Mutating a minibinder against an OmpA-like domain

The target is an OmpA-like domain-containing protein from Rhodocyclales.

Target sequence: MGRIQLDQLANRIRELNLNVVLAVGHTDRLGSNAYNQRLSERRVAAVKSYLVSQGVEAGRIYTEGRGESQPLTGTACDAIVNRAELIACLQPDRRVEVIALR

Starting binder sequence: MSEFDDLTVIFRSASGATGQLRILDGDRSHVRARVIQERDGRRRVTERSFRSPNSEERFLQALRFFLEALRRQ

Folding the sequences together gives this model.
């Protein structure tokens, strides 16, 4: 990946006028609370590290891992017994939310 | 399942623009990435595949694709 491509991408981020970035990591409810907390933190750390490498100022990127505490799926998957089907149903909870504030 | 497989990155801005990067399952060296963009009620979906034996590297390639797609909006 060449320096020219990185410069173009950094210019695009600045063109979007991103003053503050909030990145919040989440997991599904499978696994221990402690494991999921660490996983959500690693996910947002990777996103932040990438944004910094692309020229976003580190001090304008705020990250938080919230483990499984804020599911999007609510109780929608509670009746599912088959393990593979349950993992597929819970997919929306496996996410990083990135919010750009002006 | 890797930390970075079968994962969604959701982008939201104060202006209401939204985008979503979905890391889809693939084989051990390959992943499909889907970008869904919405602005002013219009929706655009693009997909691209990436190869690398390293799951974090595949994720980072998908993030680059995502940022480039957001720029074109």
């Amino acid at each position: 990946m060449g320096r020219i491509q990185l410069d173009q991408l950094a210019n695009r981020i600045r063109e979007l006028n991103l003053n503050v970035v909030l990145a919040v990591g989440h997991t599904d409810r499978l696994g221990s609370n402690a494991y999921n907390q660490r996983l959500s933190e690693r996910r947002v750390a990777a996103v932040k590290s990438y944004l910094v490498s692309q020229g976003v100022e580190a001090g304008r990127i705020y990250t938080e891992g919230r483990g499984e505490s804020q599911p999007l799926t609510g109780t929608a998957c509670d009746a599912i017994v088959n393990r593979a089907e349950l993992i597929a149903c819970l997919q929306p909870d496996r996410r990083v939310e990135v919010i750009a504030l002006r | 399942m890797s930390e970075f497989d079968d994962l969604t990155v959701i982008f939201r801005s104060a202006s209401g623009a939204t985008g979503q990067l979905r890391i889809l399952d693939g084989d051990r060296s390959h992943v499909r990435a889907r970008v869904i963009q919405e602005r002013d009620g219009r929706r655009r979906v693009t997909e691209r595949s990436f190869r690398s034996p390293n799951s974090e590297e595949r994720f980072l390639q998908a993030l680059r694709f995502f940022l480039e797609a957001l720029r074109r909006q």

Nothing here is measured in the lab: every structure and every effect on binding is a computational prediction.

Trial 1. Predicted affinity for the target after V9R and R22I is greatly reduced, and the starting design remains the baseline. The binder's Val9, in its first strand, only grazes Val96 and Val98 of the target, and an arginine there finds no lasting partner. In the second strand, Arg22 lies against the target's Gln91 and hydrogen-bonds to it, whereas isoleucine, which has no polar side-chain atoms, rests on Arg95. The whole binder also docks differently. A long, charged residue may be hard to accommodate opposite two valines, and the lost hydrogen bond may add to the cost, but the two mutations cannot be separated.

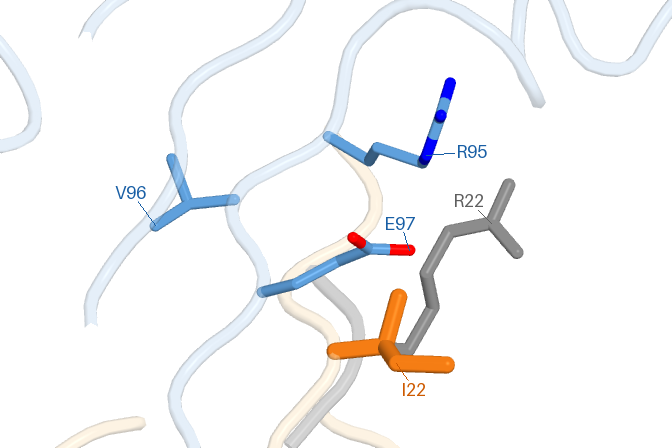
R22I near the target's Arg95, Val96 and Glu97, with the old binder laid onto the new pose; the old side chain is gray, the new one orange and the target's residues blue. In every panel, a dashed line is a polar contact in that particular model; the text goes by what most predictions agree on, which may be fewer bonds.

Trial 2. On this prediction, F11V with E56M would make binding weaker, so neither is kept. The binder's first strand pairs with a target strand through backbone hydrogen bonds, and its Phe11 covers Val98 and Ala100 of that strand. Valine only brushes Val98, and the backbone hydrogen bonding between the binder's Ala14 and the target's Ala100 disappears. In the binder's helix, Met56 makes fuller contact with the target's Ala46 than the glutamate does. The smaller side chain at 11 is the likelier culprit, since the end of the pairing loosens just beyond it, although it is not tested alone.

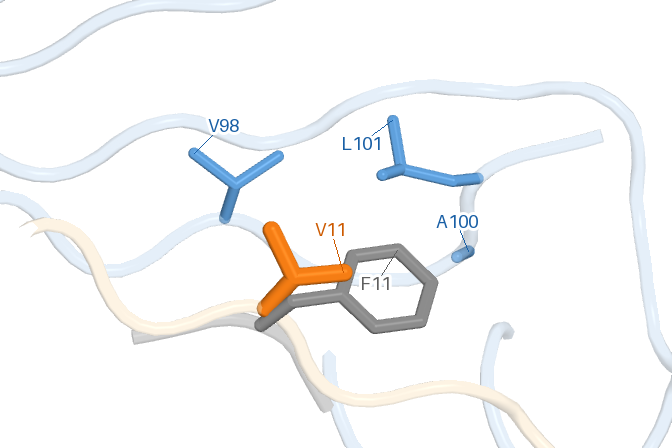
F11V beside the target's Val98, Ala100 and Leu101.

Trial 3. As long as R64M is included, the binder is expected to track the baseline closely, and the mutation is not carried forward. Arg64, in the binder's helix, leans on the target's Tyr50, while methionine turns to Met1 and Leu9 near the target's N-terminus. The binder's Arg12, Leu67 and Glu68 also pick up contacts, with the target's Ile99, Leu16 and Arg12 respectively. Both side chains at 64 are long and flexible, so one nonpolar contact may simply be standing in for another.

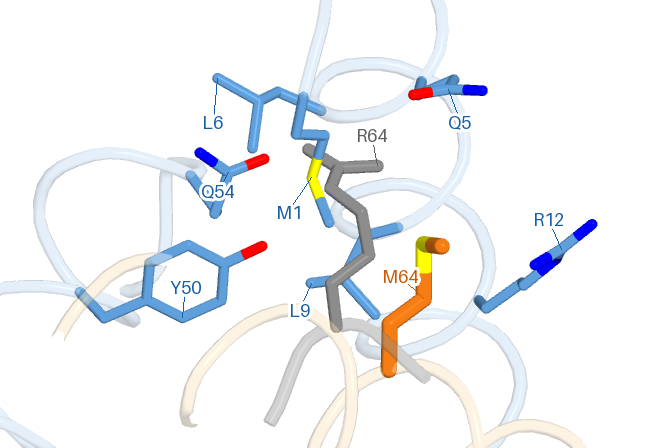
R64M among target residues including Met1, Leu9 and Tyr50.

Trial 4. With R64L and L67V installed, the model predicts an inferior binder, and both are dropped. Leu64 gives up the target's Tyr50 for Leu9, much as methionine does. About a turn along the binder's helix, Leu67 contacts both Leu9 and Tyr50, but the shorter valine reaches neither and only skims the target's Leu16. Since position 64 can leave Tyr50 without penalty in trial 3, I suspect the loss of bulk at 67, or the departure of both residues from the tyrosine at once. Valine is also a poorer helix former than leucine.

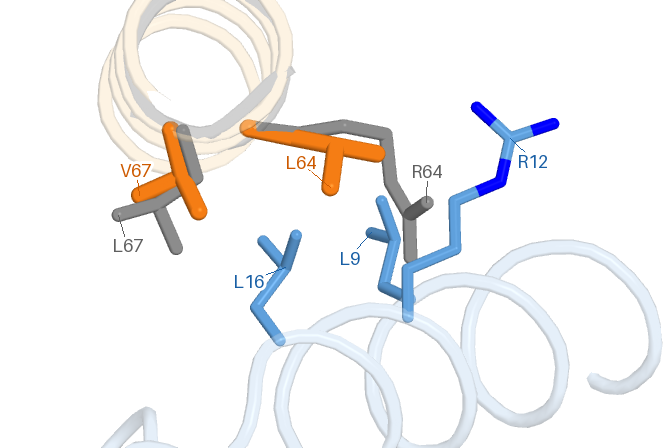
R64L and L67V with the target's Leu9, Arg12 and Leu16, the old binder laid onto the new pose.

Trial 5. Next is R12N, and the predicted call is that it does essentially nothing to binding, which leaves the baseline as it is. The binder's Arg12, in the first strand, forms a salt bridge with the target's Glu97 and backbone hydrogen bonds with Val98 and Ala100. Asparagine loses the salt bridge but keeps the backbone bonds. What counts at this position therefore seems to be the main chain, and the ion pair may be worth little because water competes well for both charges.

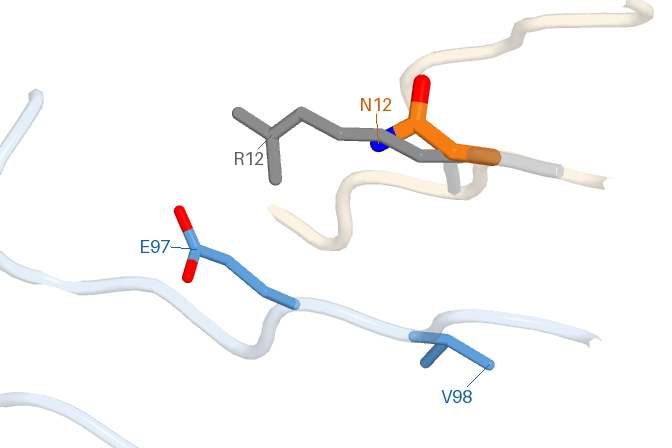
R12N beside the target's Glu97 and Val98.

Trial 6. Variant F4E behaves in the model as a severely compromised binder and is discarded. Phe4, in the binder's N-terminal loop, lies against Arg43 and Ala46 on a target helix. With glutamate there, the binder cannot be placed reliably, so there are no new contacts to interpret. An acid might look like a natural partner for the arginine, but the result suggests that this spot needs something the ring supplies, perhaps a broad surface to cover the alanine and the arginine's aliphatic stem.

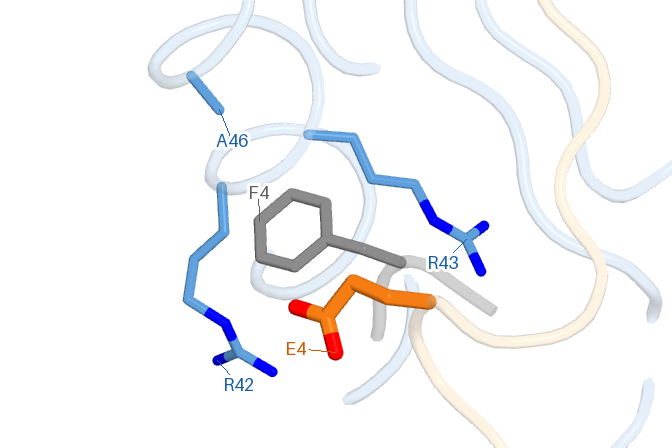
F4E with the target's Arg42, Arg43 and Ala46.

Trial 7. Affinity after F4M is predicted to be sharply reduced, and the binder keeps its phenylalanine. Methionine holds on to the target's Arg43 but no longer reaches Ala46. New contacts from the binder's Asp6 to Gln91 and from its Ala14 to Arg102 do not make up the difference. Taken with the glutamate result, this implies that hydrophobicity alone is not enough. The size and flat shape of the ring probably let it span both target residues.

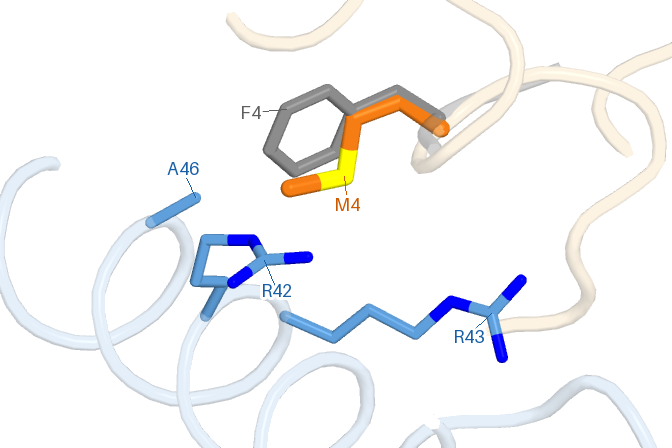
F4M with the target's Arg42, Arg43 and Ala46.

Trial 8. According to the prediction, E3D would make binding stronger, and this variant becomes the baseline. In the binder's N-terminal loop, Glu3 forms a salt bridge with the target's Arg42, makes a backbone hydrogen bond to Arg43 and rests against Leu39 and Arg42. Aspartate keeps all of this except the packing against Arg42. Nothing new appears, so the contacts do not explain the gain. One possibility is that the shorter acid has less flexibility to give up in forming the same salt bridge.

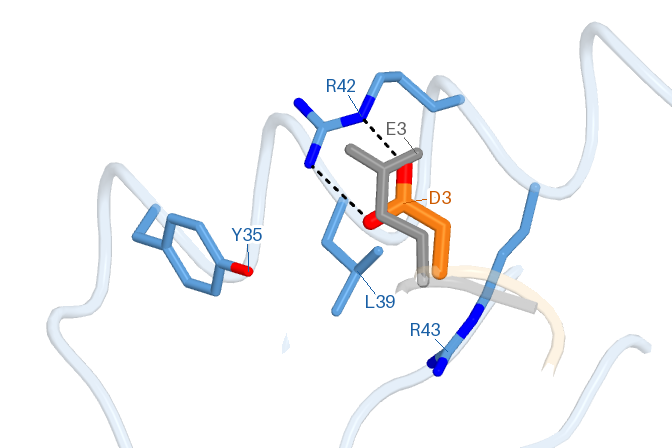
E3D among the target's Tyr35, Leu39, Arg42 and Arg43.

Trial 9. When F4L and L7M are included, the binder is expected to underperform the baseline by a wide margin, so neither is retained. Leu4 touches the target's Ala46 but not Arg43, the reverse of methionine in trial 7. In the binder's first strand, Leu7 sits against Arg43, Arg94 and Arg95, and Met7 exchanges the last of these for Val96. The binder's Asp6 also loses its backbone hydrogen bond to Gln91, and its Leu63 comes away from Val47. Another replacement thus fails to match the span of Phe4, which could account for the result, though L7M may contribute.

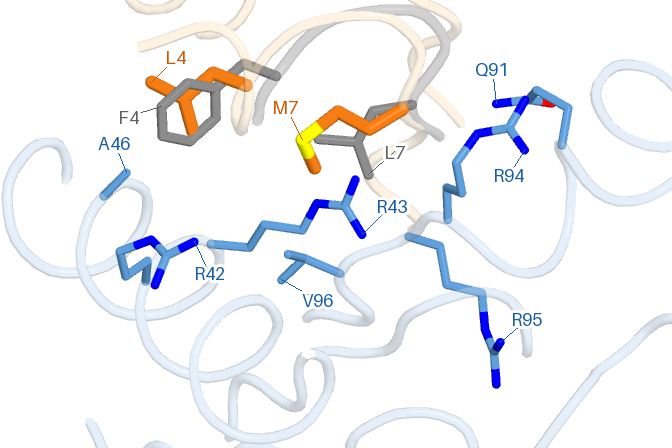
F4L and L7M with target residues including Arg43, Ala46, Arg94, Arg95 and Val96.

Trial 10. With T8D and L67F installed, the computed result is a superior binder, and both join E3D in the baseline. Asp8, in the binder's first strand, preserves the threonine's hydrogen bond to the target's Gln91 and its backbone pairing with Arg94 and Val96. It adds contact with Arg95, and a negative charge plausibly suits these basic surroundings. In the helix, Phe67 keeps the leucine's contact with the target's Tyr50 and extends to Leu51, which fits the hint from trial 4 that bulk helps here. Elsewhere, the binder's Ile23 gains a backbone hydrogen bond to Gln91, while its Asp6 loses a salt bridge to Arg94. Either mutation, or both, could be responsible for the gain.

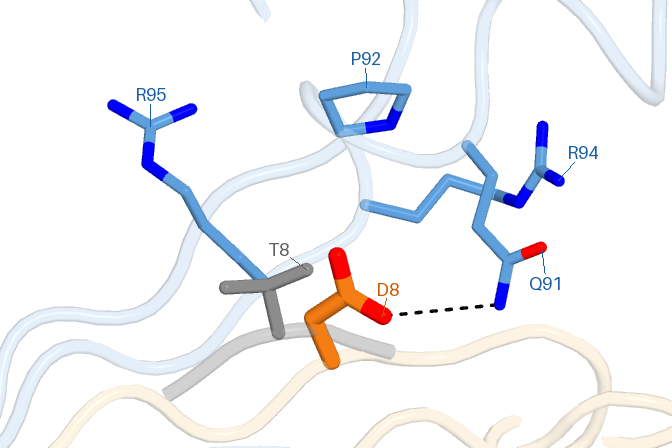
T8D beside the target's Gln91, Pro92, Arg94 and Arg95.

Trial 11. Turning to A17M with R72K, the predicted call is no real effect on binding, and the baseline stands. Ala17, in the binder's second strand, has no persistent contact with the target, and methionine reaches just far enough to graze the target's Leu16. Position 72, near the end of the binder's helix, stays clear of the target as either arginine or lysine. Both sites appear too peripheral for these changes to matter.

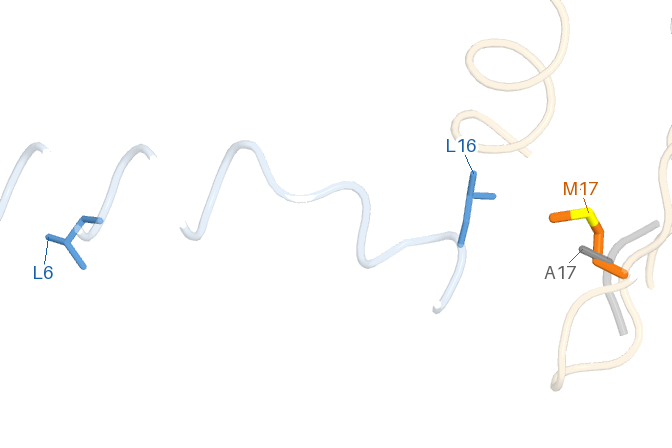
A17M with the target's Leu6 and Leu16.

Trial 12. The variant carrying A69S and R72I is modelled as equivalent to the baseline and is not taken further. Both positions are in the binder's helix, and neither engages the target consistently before or after mutation. One becomes more polar and the other loses its charge, presumably too far from the interface to influence it.

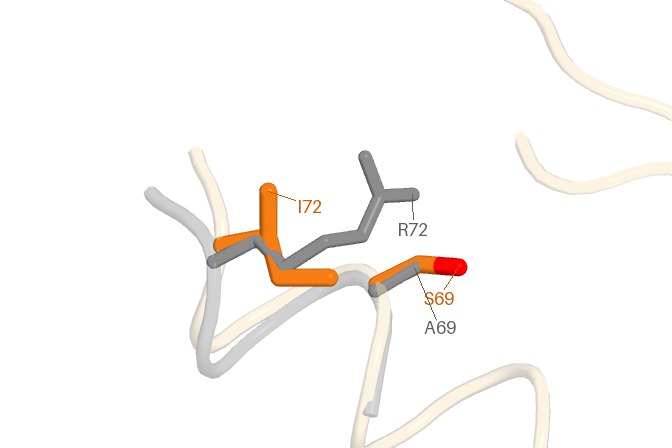
A69S and R72I, with the old binder laid onto the new pose and no target residue close enough to be drawn.

Trial 13. Computed affinity after I23M is improved, and the mutation is added to the baseline. Residue 23, in the binder's second strand, makes a backbone hydrogen bond to the target's Gln91 whether it is isoleucine or methionine. The visible difference lies at the binder's Asp6, which now settles against Arg94 and recovers its salt bridge. An unbranched, more flexible side chain may let this part of the binder seat a little differently, but the contacts offer no direct explanation.

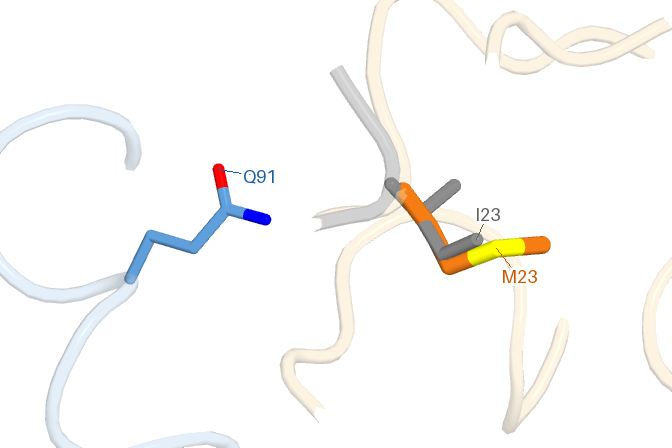
I23M beside the target's Gln91.

Trial 14. On this prediction, D6N would leave binding about the same, so the aspartate stays. In the baseline, this binder loop residue forms salt bridges with the target's Arg43 and Arg94, makes backbone hydrogen bonds to Gln91 and Arg94, and lies against Arg94. Asparagine, similar in shape but neutral, retains only the backbone bond to Arg94. The salt bridges evidently contribute little on balance, which also makes the recovered one an unlikely explanation for trial 13.

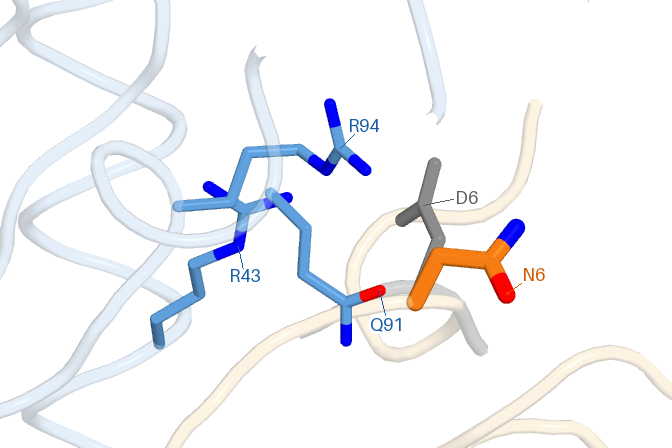
D6N among the target's Arg43, Gln91 and Arg94.

Trial 15. With A17L included, the binder is predicted to stay level with the baseline, and the mutation is left out. Like methionine before it, leucine makes only glancing contact with the target's Leu16, which the alanine does not reach. The binder's Leu70 also meets Leu16, while its Asp6 loses the salt bridge and packing with Arg94 and its Ile10 leaves Arg95. Neither larger hydrophobic residue at 17 seems to bury enough surface to help.

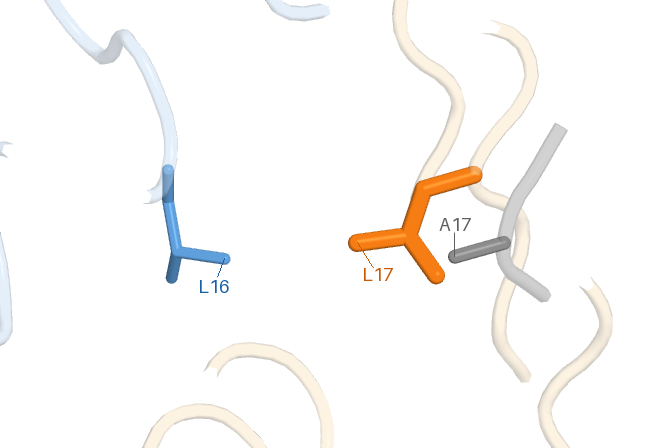
A17L near the target's Leu16.

Trial 16. With L24K installed, the model expects an equivalent binder, and the baseline is unchanged. Leu24, in the binder's second strand, has only marginal contact with the target's Gln91, whereas lysine lies along it and donates a hydrogen bond. Meanwhile, the binder's Asp6 again loses its salt bridge and packing with Arg94. The changes may offset each other, or, given how little D6N matters, both may simply be minor.

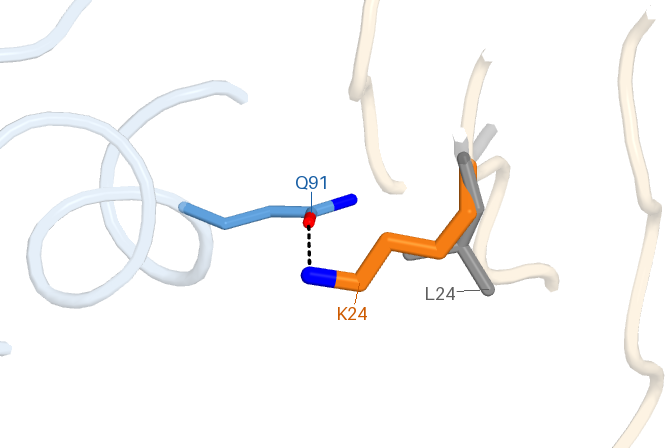
L24K beside the target's Gln91.

The best design is the baseline reached in trial 13, carrying E3D, T8D, I23M and L67F. Its interface is modelled with confidence, and it is predicted to bind far better than the starting design.

Final binder sequence: MSDFDDLDVIFRSASGATGQLRMLDGDRSHVRARVIQERDGRRRVTERSFRSPNSEERFLQALRFFFEALRRQ

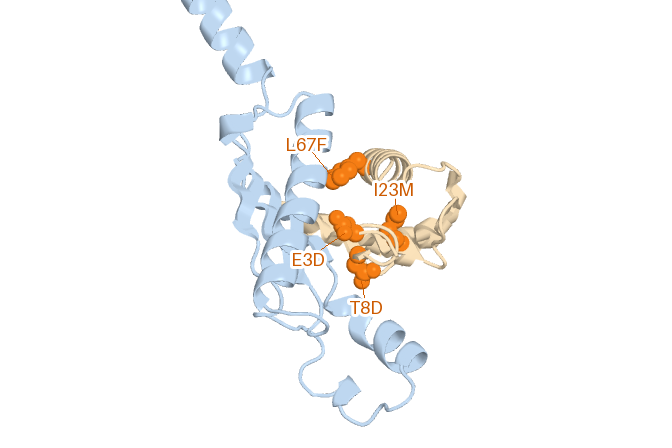
The final complex, with the target pale blue, the binder pale orange and the side chains that differ from the start shown as orange spheres.

For this target, the predictions favor a binder strand that pairs backbone to backbone with the stretch from Arg94 to Ala100, using binder residues 8, 10, 12 and 14. Along that strand they favor keeping Leu7 against the target's arginines, Val9 opposite its valines and Phe11 over Val98 and Ala100, although these three are only changed in paired mutations. The clearest side-chain preference is for phenylalanine at binder position 4, spanning the target's Arg43 and Ala46. The binder's helix covers the patch around the target's Val47, Tyr50 and Leu51 with Phe59, Leu60, Leu63 and, in the best design, an aromatic ring at 67.

Among the remaining binder positions, the predictions favor aspartate at 3 beside the target's Arg42, methionine at 23, and aspartate at 8 near Gln91 and Arg95, the last supported only together with Phe67. The charges at binder positions 6, 12 and 64 each appear dispensable, and the changes tried at 17, 24, 69 and 72 bring no predicted gain. What the predictions argue against is replacing Phe4, combining an arginine at 9 with the loss of Arg22 and, less certainly, shrinking the hydrophobic side chains at 11 and 67.